The starting design is a 118-residue nanobody modelled against a DUF4251 domain-containing protein from Flavobacteriaceae. It lies across the target's β-strands, touching them with all three CDR loops and part of its framework.

Target: MKTLLFLLPLLFISCGTAHDTSIAAHTNEVRQWANDKQFTIESQWATPQTGNRINLIGNANHLTFKNDTVSAYLPFFGERHSGNVFDGGAIEFEGVPKDLQTKYNQKKNAAIITFDISEKGEHYQVSVTLYGNKNSHISVNSSQRDFMGYDGRVSALSETEN

Starting nanobody: QVQLQESGGGLVQAGGSLRLSCAASGTTDSILFSGWYRQAPGKEREFVATINLFGNTNYADSVKGRFTISRDNAKNTVYLQMNSLKPEDTAVYYCAVIVLDGRAEQYWGQGTQVTVSS

Backbone model:
Amino acid sequence: MKTLLFLLPLLFISCGTAHDTSIAAHTNEVRQWANDKQFTIESQWATPQTGNRINLIGNANHLTFKNDTVSAYLPFFGERHSGNVFDGGAIEFEGVPKDLQTKYNQKKNAAIITFDISEKGEHYQVSVTLYGNKNSHISVNSSQRDFMGYDGRVSALSETEN
Amino acid sequence: QVQLQESGGGLVQAGGSLRLSCAASGTTDSILFSGWYRQAPGKEREFVATINLFGNTNYADSVKGRFTISRDNAKNTVYLQMNSLKPEDTAVYYCAVIVLDGRAEQYWGQGTQVTVSS
Repeated sequence: MKTLLFLLPLLFISCGTAHDTSIAAHTNEVRQWANDKQFTIESQWATPQTGNRINLIGNANHLTFKNDTVSAYLPFFGERHSGNVFDGGAIEFEGVPKDLQTKYNQKKNAAIITFDISEKGEHYQVSVTLYGNKNSHISVNSSQRDFMGYDGRVSALSETEN
Repeated sequence: QVQLQESGGGLVQAGGSLRLSCAASGTTDSILFSGWYRQAPGKEREFVATINLFGNTNYADSVKGRFTISRDNAKNTVYLQMNSLKPEDTAVYYCAVIVLDGRAEQYWGQGTQVTVSS
């Protein structure tokens, strides 16, 4: 006499075949940085409105969201149309972004952040795209100069950075 | 690739109105910014208005309150409603978009002439 073994068929299907690897593909880290507005970008390429891409290796540059402020130093390689046309200046700003909005594009696995900011009488309209693979793009429009694009890498802020 | 076609330019008396259209075709789902620029003879091209993917708009001070940029996503068309036109608004008006699909690329229309007579 031995035991009835009518163990119920387990309908457990789809053993988590997907979810461990999907965390890496989801790139939660970049989405969290975008949502928290706590990250920095260093760009490797600048794309002026006309002409070829320019390699930025060896040229300090950044766009950084920290707390409630955004700051940037972005080399400029286009024409300046108004304002002080003899200012050789990079695109440079620091302050509280206006009209800050974030959207996630699932098809591209990317967070898209847009904002406006003014500095020294120049108004900037900025779009920042953070891809799940940590590639980044920055688009900058200004009424005073050519459009500029910047492509690089996003990384976390360190707590030891002040 | 994106192709842009402007229309709606022409001759108008001061105080009049025109509406410019910019129809986009091709891969338009990656447009970050759409905008209008203008260039008068002998002058540098200048920014007029822009609209981002969220519908936020910005205007040059010289057109604020008179011009309105808008977008019809179903038609992939951006509009510039120009009211209270002045002779200094006379220029070729260009539509431009910034597309991000892997890399940033900018596309320009061929321009449409706006002439405002006094």

Residues are numbered sequentially along each chain, not by an antibody scheme, and every substitution is in the binder. All structures and effects on binding are computed, not measured.

In CDR1, S30 hydrogen-bonds to target K108, and F33 rests on target Q125, S127 and S139. CDR2 sets L53 against target I112 and F54 across target Q101, T102, K103 and T114. In CDR3, I98 meets target F147, and L100 covers target T129 and H137. Each mutant is compared with the parent sequence, the best design so far.

The first mutant, L53I, is a predicted regression from the parent sequence. The leucine lies against target I112, whereas the isoleucine mutant cannot be placed reliably. The two are equally large and nonpolar, so branching closer to the backbone may spoil the fit.

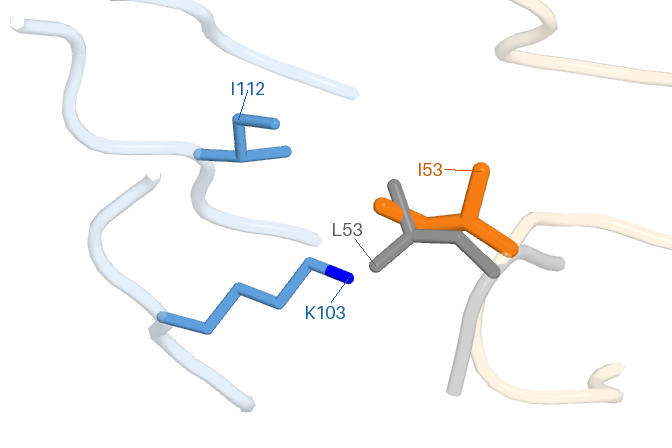
L53I beside target K103 and I112, with the old side chain gray, the new one orange and target residues blue. Throughout, dashed lines are the polar contacts of just the one model drawn; some don't hold up in repeat predictions, and the text doesn't count them.

The predicted effect of L100I is detrimental. The same exchange, now in CDR3, alters the side chain covering target T129 and H137. The mutant has no dependable binding geometry, so no new contact explains the loss.

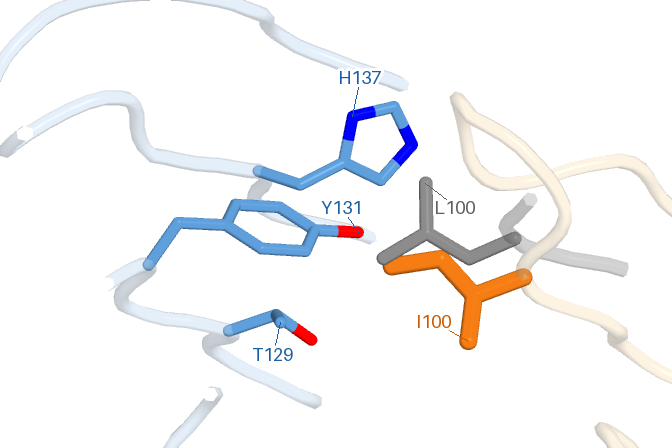
L100I with target T129, Y131 and H137.

For F33L/L53D/F54N, predicted binding decreases, and the pose is uncertain. The ring over target Q125, S127 and S139 gives way to a smaller side chain, a charge replaces the leucine at target I112, and an amide replaces the broad F54 ring. Lost nonpolar surface is a plausible cause, though no single substitution can be blamed.

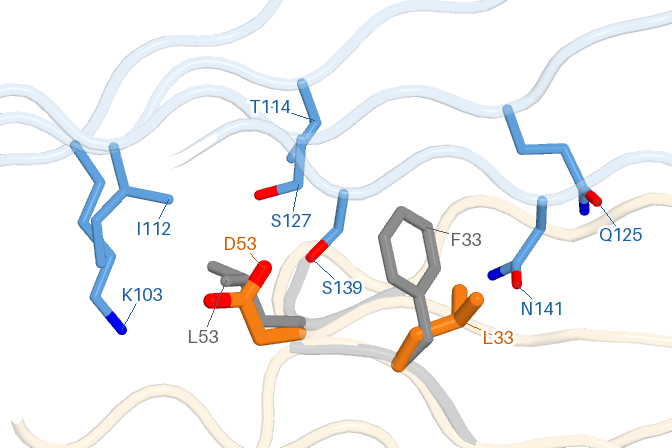
F33L and L53D, laid onto the earlier design's pose, with target residues including I112, Q125, S127 and S139.

T50G/I98T/E105Y is predicted to strengthen binding greatly. Glycine at 50 all but gives up the threonine's contact with target Q125, T98 keeps the contact with target F147, and neither residue at binder position 105 touches the target steadily. Binder F33 also leaves target S127. These contacts do not explain the gain, which belongs to the three substitutions together. This mutant becomes the parent sequence.

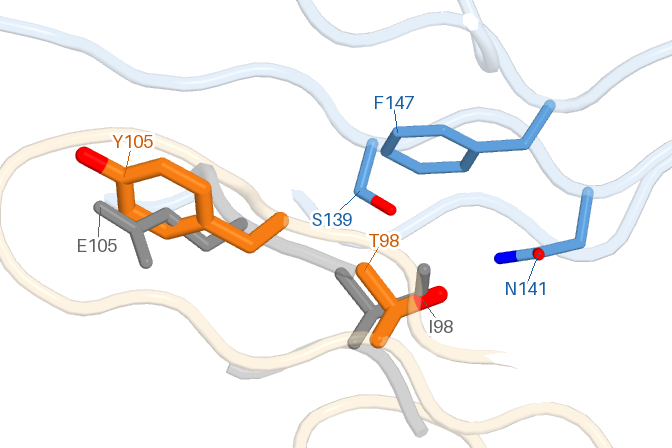
I98T and E105Y with target S139, N141 and F147.

With S30Y, the binder is expected to bind about as strongly as before. The serine's hydrogen bond to target K108 is replaced by one to target N105, and the ring spreads over target K103, N105 and I112. There is room for bulk here, but no evident reward, and S30 stays.

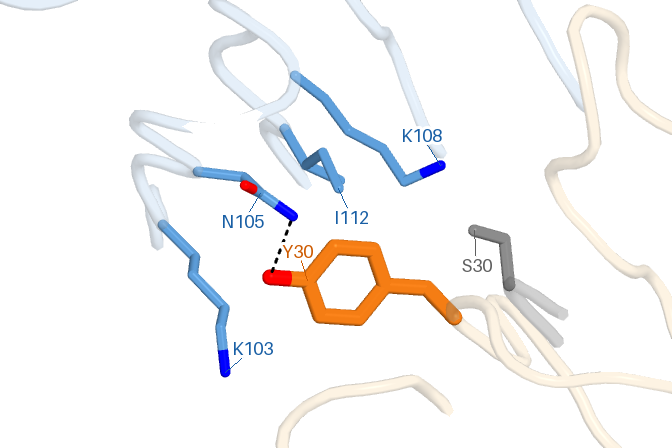
S30Y among target K103, N105, K108 and I112.

For L100I on the current parent sequence, the computed result is much weaker binding. The leucine still rests on target T129 and H137, and the isoleucine mutant again finds no convincing pose. The substitutions at 50, 98 and 105 have not made this exchange tolerable.

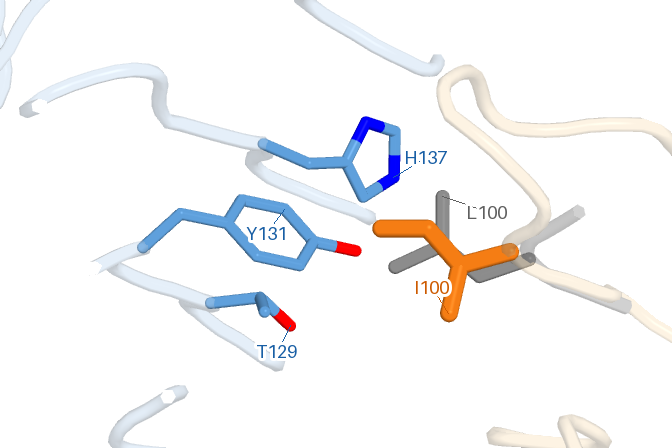
L100I near target T129, Y131 and H137.

N56S brings essentially no predicted change from the parent sequence. In CDR2, the asparagine touches target D99 and hydrogen-bonds to target Q101, while the shorter serine bonds to D99 instead. Elsewhere, binder L32 reaches target S127 and T98 bonds to target N141, but W108 leaves target Q49. The exchanges appear to balance, and N56 stays.

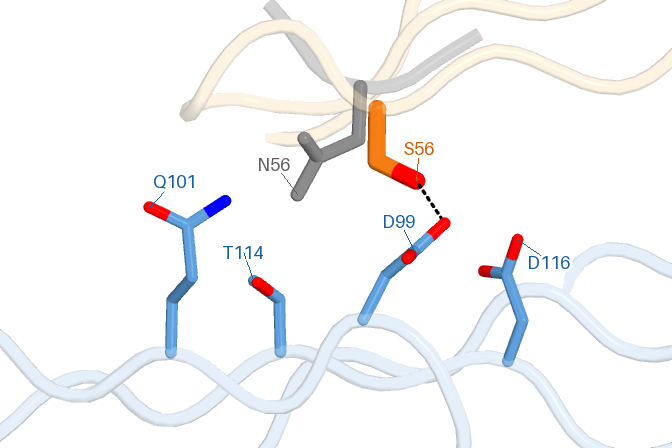
N56S with target D99, Q101, T114 and D116.

The predicted effect of D29V/G50T/T98I is strongly detrimental, and the complex becomes ill-defined. Valine removes an acid on the fringe of target K108, while the other two substitutions restore the starting residues near target Q125 and F147. This fits a preference for G50 or T98, but the lost charge could also be responsible.

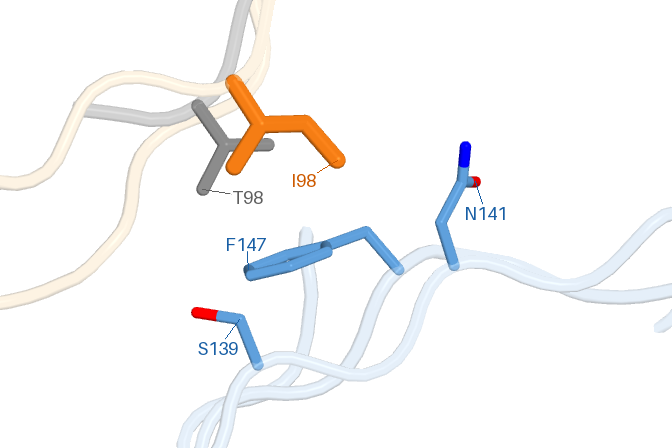
T98I with target S139, N141 and F147.

For G50R/L100N/G102T, predicted binding stays about level. R50 reaches from a nearly empty position to bond with target Q125 and touch N141. N100 hydrogen-bonds to target T129, S139 and the H137 backbone, and the backbone of T102 also bonds to H137. However, CDR2 loses its hydrogen bonds to target T114 and Q101. New polar bonds must repay the cost of displacing water, which may be why they bring no net advantage. The parent sequence is retained.

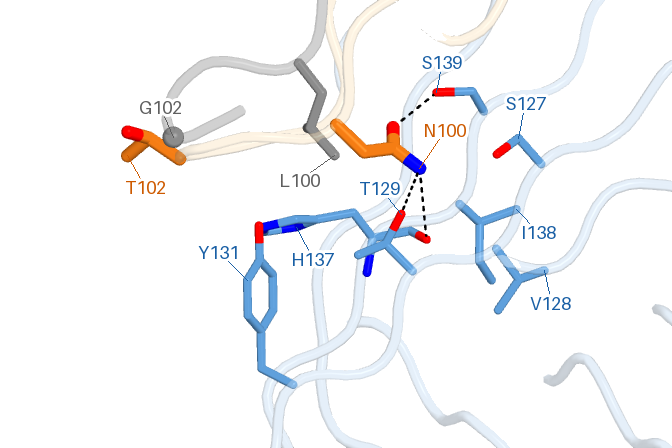
L100N and G102T with target residues including T129, H137 and S139.

N58F is predicted to weaken binding sharply. The asparagine fits against target H123 and Q125, and in the starting design it hydrogen-bonds to target D116 and H123. With phenylalanine, no reliable pose emerges. A large ring that lacks the amide's hydrogen-bonding groups probably suits this polar patch poorly.

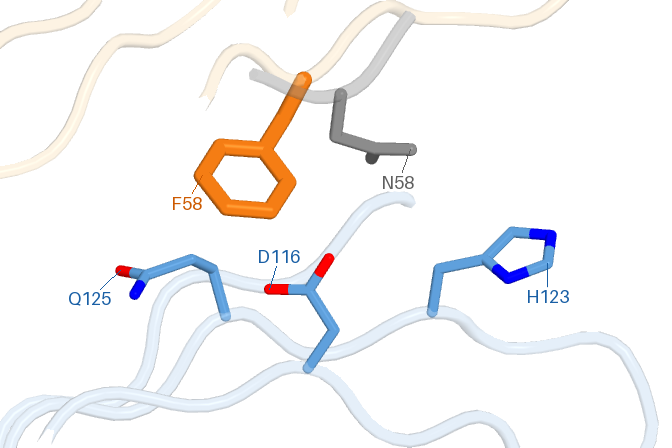
N58F with target D116, H123 and Q125.

Given S30D, the binder is expected to bind more strongly. In place of the serine's bond to target K108, the aspartate forms a salt bridge with target K103, bonds to N105 and touches I112. Binder L100 shifts from target H137 toward I112, its backbone bonding to K108. Tyrosine reaches the same three residues as aspartate without predicted benefit, so charge is the likely advantage beside these lysines. S30D is carried forward.

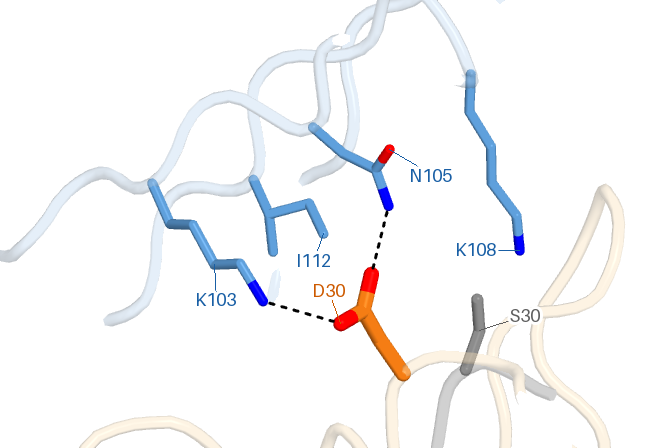
S30D among target K103, N105, K108 and I112.

For G50T/F54R/N56S, the computed result is much weaker binding, with no settled pose. Threonine returns beside target Q125, serine replaces the amide bonded to target Q101, and arginine replaces the ring lying across target Q101, T102, K103 and T114. A positive charge near K103 may be repelled. N56S alone is roughly neutral earlier, so suspicion falls mainly on the other two.

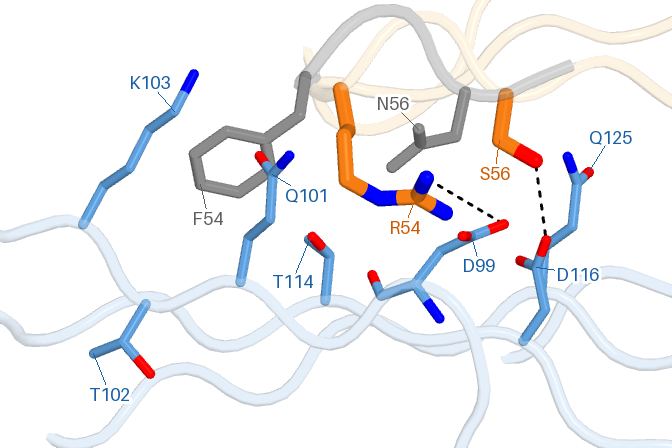
F54R and N56S with target residues including D99, Q101, K103 and T114.

D30S/G50T/N56S is a large predicted regression from the parent sequence. S30 trades the salt bridge with target K103 for a hydrogen bond to K108, T50 bonds to target Q125, and S56 bonds to target D99. Binder D29 also loses a salt bridge with K108, and L53 leaves target I112. Losing both ion pairs probably matters. The mutant differs from the earlier N56S mutant only by T50, so the size of the drop also casts doubt on threonine there.

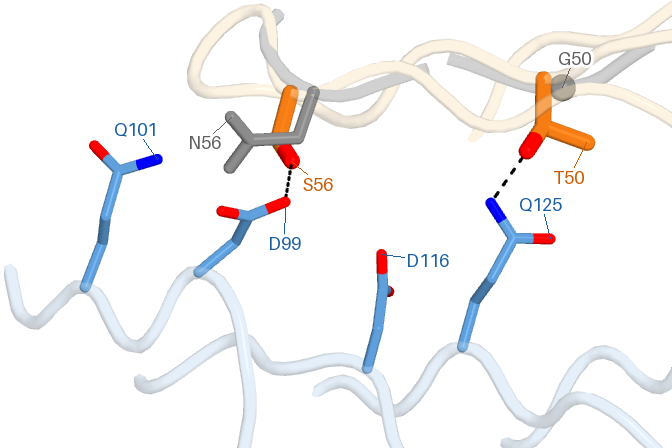
N56S and G50T with target D99, Q101, D116 and Q125.

The predicted effect of L100I, now made alongside D30, is favorable. The leucine's contacts with target I112, T129 and the K108 side of the site give way to isoleucine resting on target H137. Binder L32 gains contact with target I112, and CDR3 residues R103 and A104 reach target T47 and G149, although D30 loses its contacts with target N105 and I112. Only S30D separates this mutant from the previous L100I attempt, so the aspartate appears to support an arrangement in which isoleucine fits. L100I joins the parent sequence.

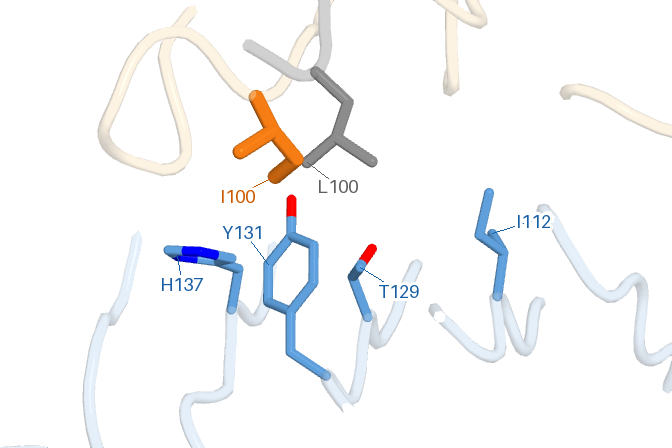
L100I with target I112, T129, Y131 and H137.

For Y105F, predicted binding is virtually unchanged. Binder Y105 by now lies against target T47, and phenylalanine does the same. The hydroxyl seems to contribute little, and the tyrosine stays.

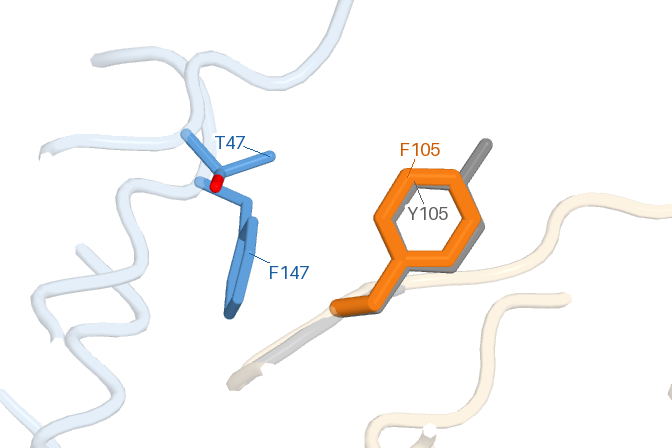
Y105F with target T47 and F147.

D30E is predicted to leave binding about the same. Both acids form a salt bridge with target K103, suggesting that the charge matters more than one extra methylene. D30 is retained.

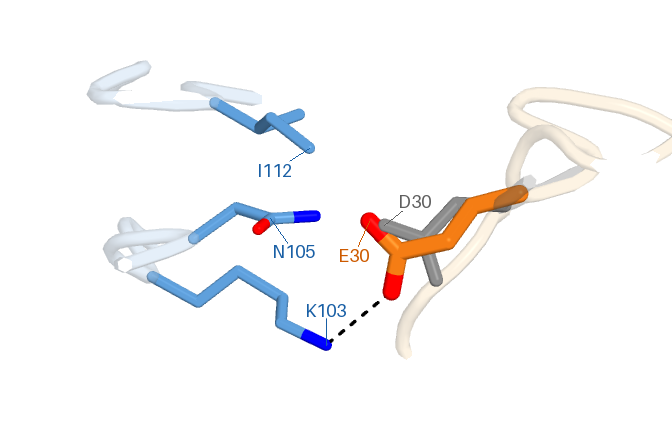
D30E with target K103, N105 and I112.

The best design overall is S30D/T50G/I98T/L100I/E105Y. It has a confidently modelled interface and is predicted to bind far better than the starting nanobody.

Final nanobody: QVQLQESGGGLVQAGGSLRLSCAASGTTDDILFSGWYRQAPGKEREFVAGINLFGNTNYADSVKGRFTISRDNAKNTVYLQMNSLKPEDTAVYYCAVTVIDGRAYQYWGQGTQVTVSS

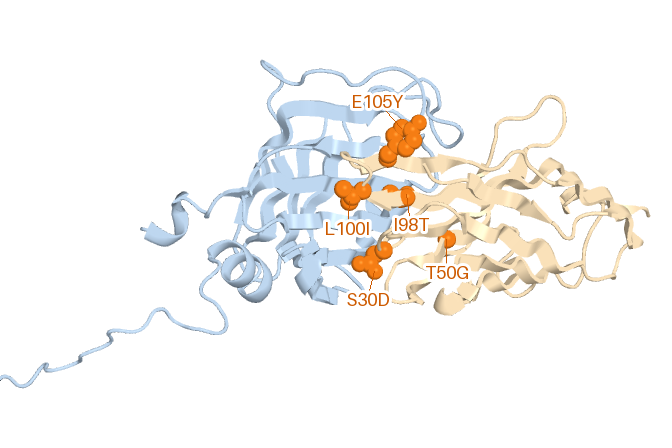
The final complex, with the target pale blue, the binder pale orange and side chains that differ from the start as orange spheres.

Against this target, the predictions favor an acidic CDR1 facing the lysines: aspartate or glutamate at 30 for target K103, with D29 paired to target K108. They favor keeping the nonpolar contacts of L32 and L53 with target I112, F33 with target Q125 and N141, and F54 across target Q101 to K103 and T114. Of these, only L53 is tested alone. The polar edge of CDR2 is best served by N52 at target T114, asparagine or serine at 56, and asparagine at 58.

G50, T98 beside target F147 and Y105 are favored as a set, with phenylalanine an equivalent ring against target T47. Isoleucine at 100, resting on target H137, is favored only once D30 is present. The predictions argue against isoleucine at 53, phenylalanine at 58, and combinations that restore T50 or put polar or charged residues at 53 and 54. Added hydrogen bonds alone give no assurance of tighter predicted binding, and even a conservative substitution must be judged in the sequence that will carry it.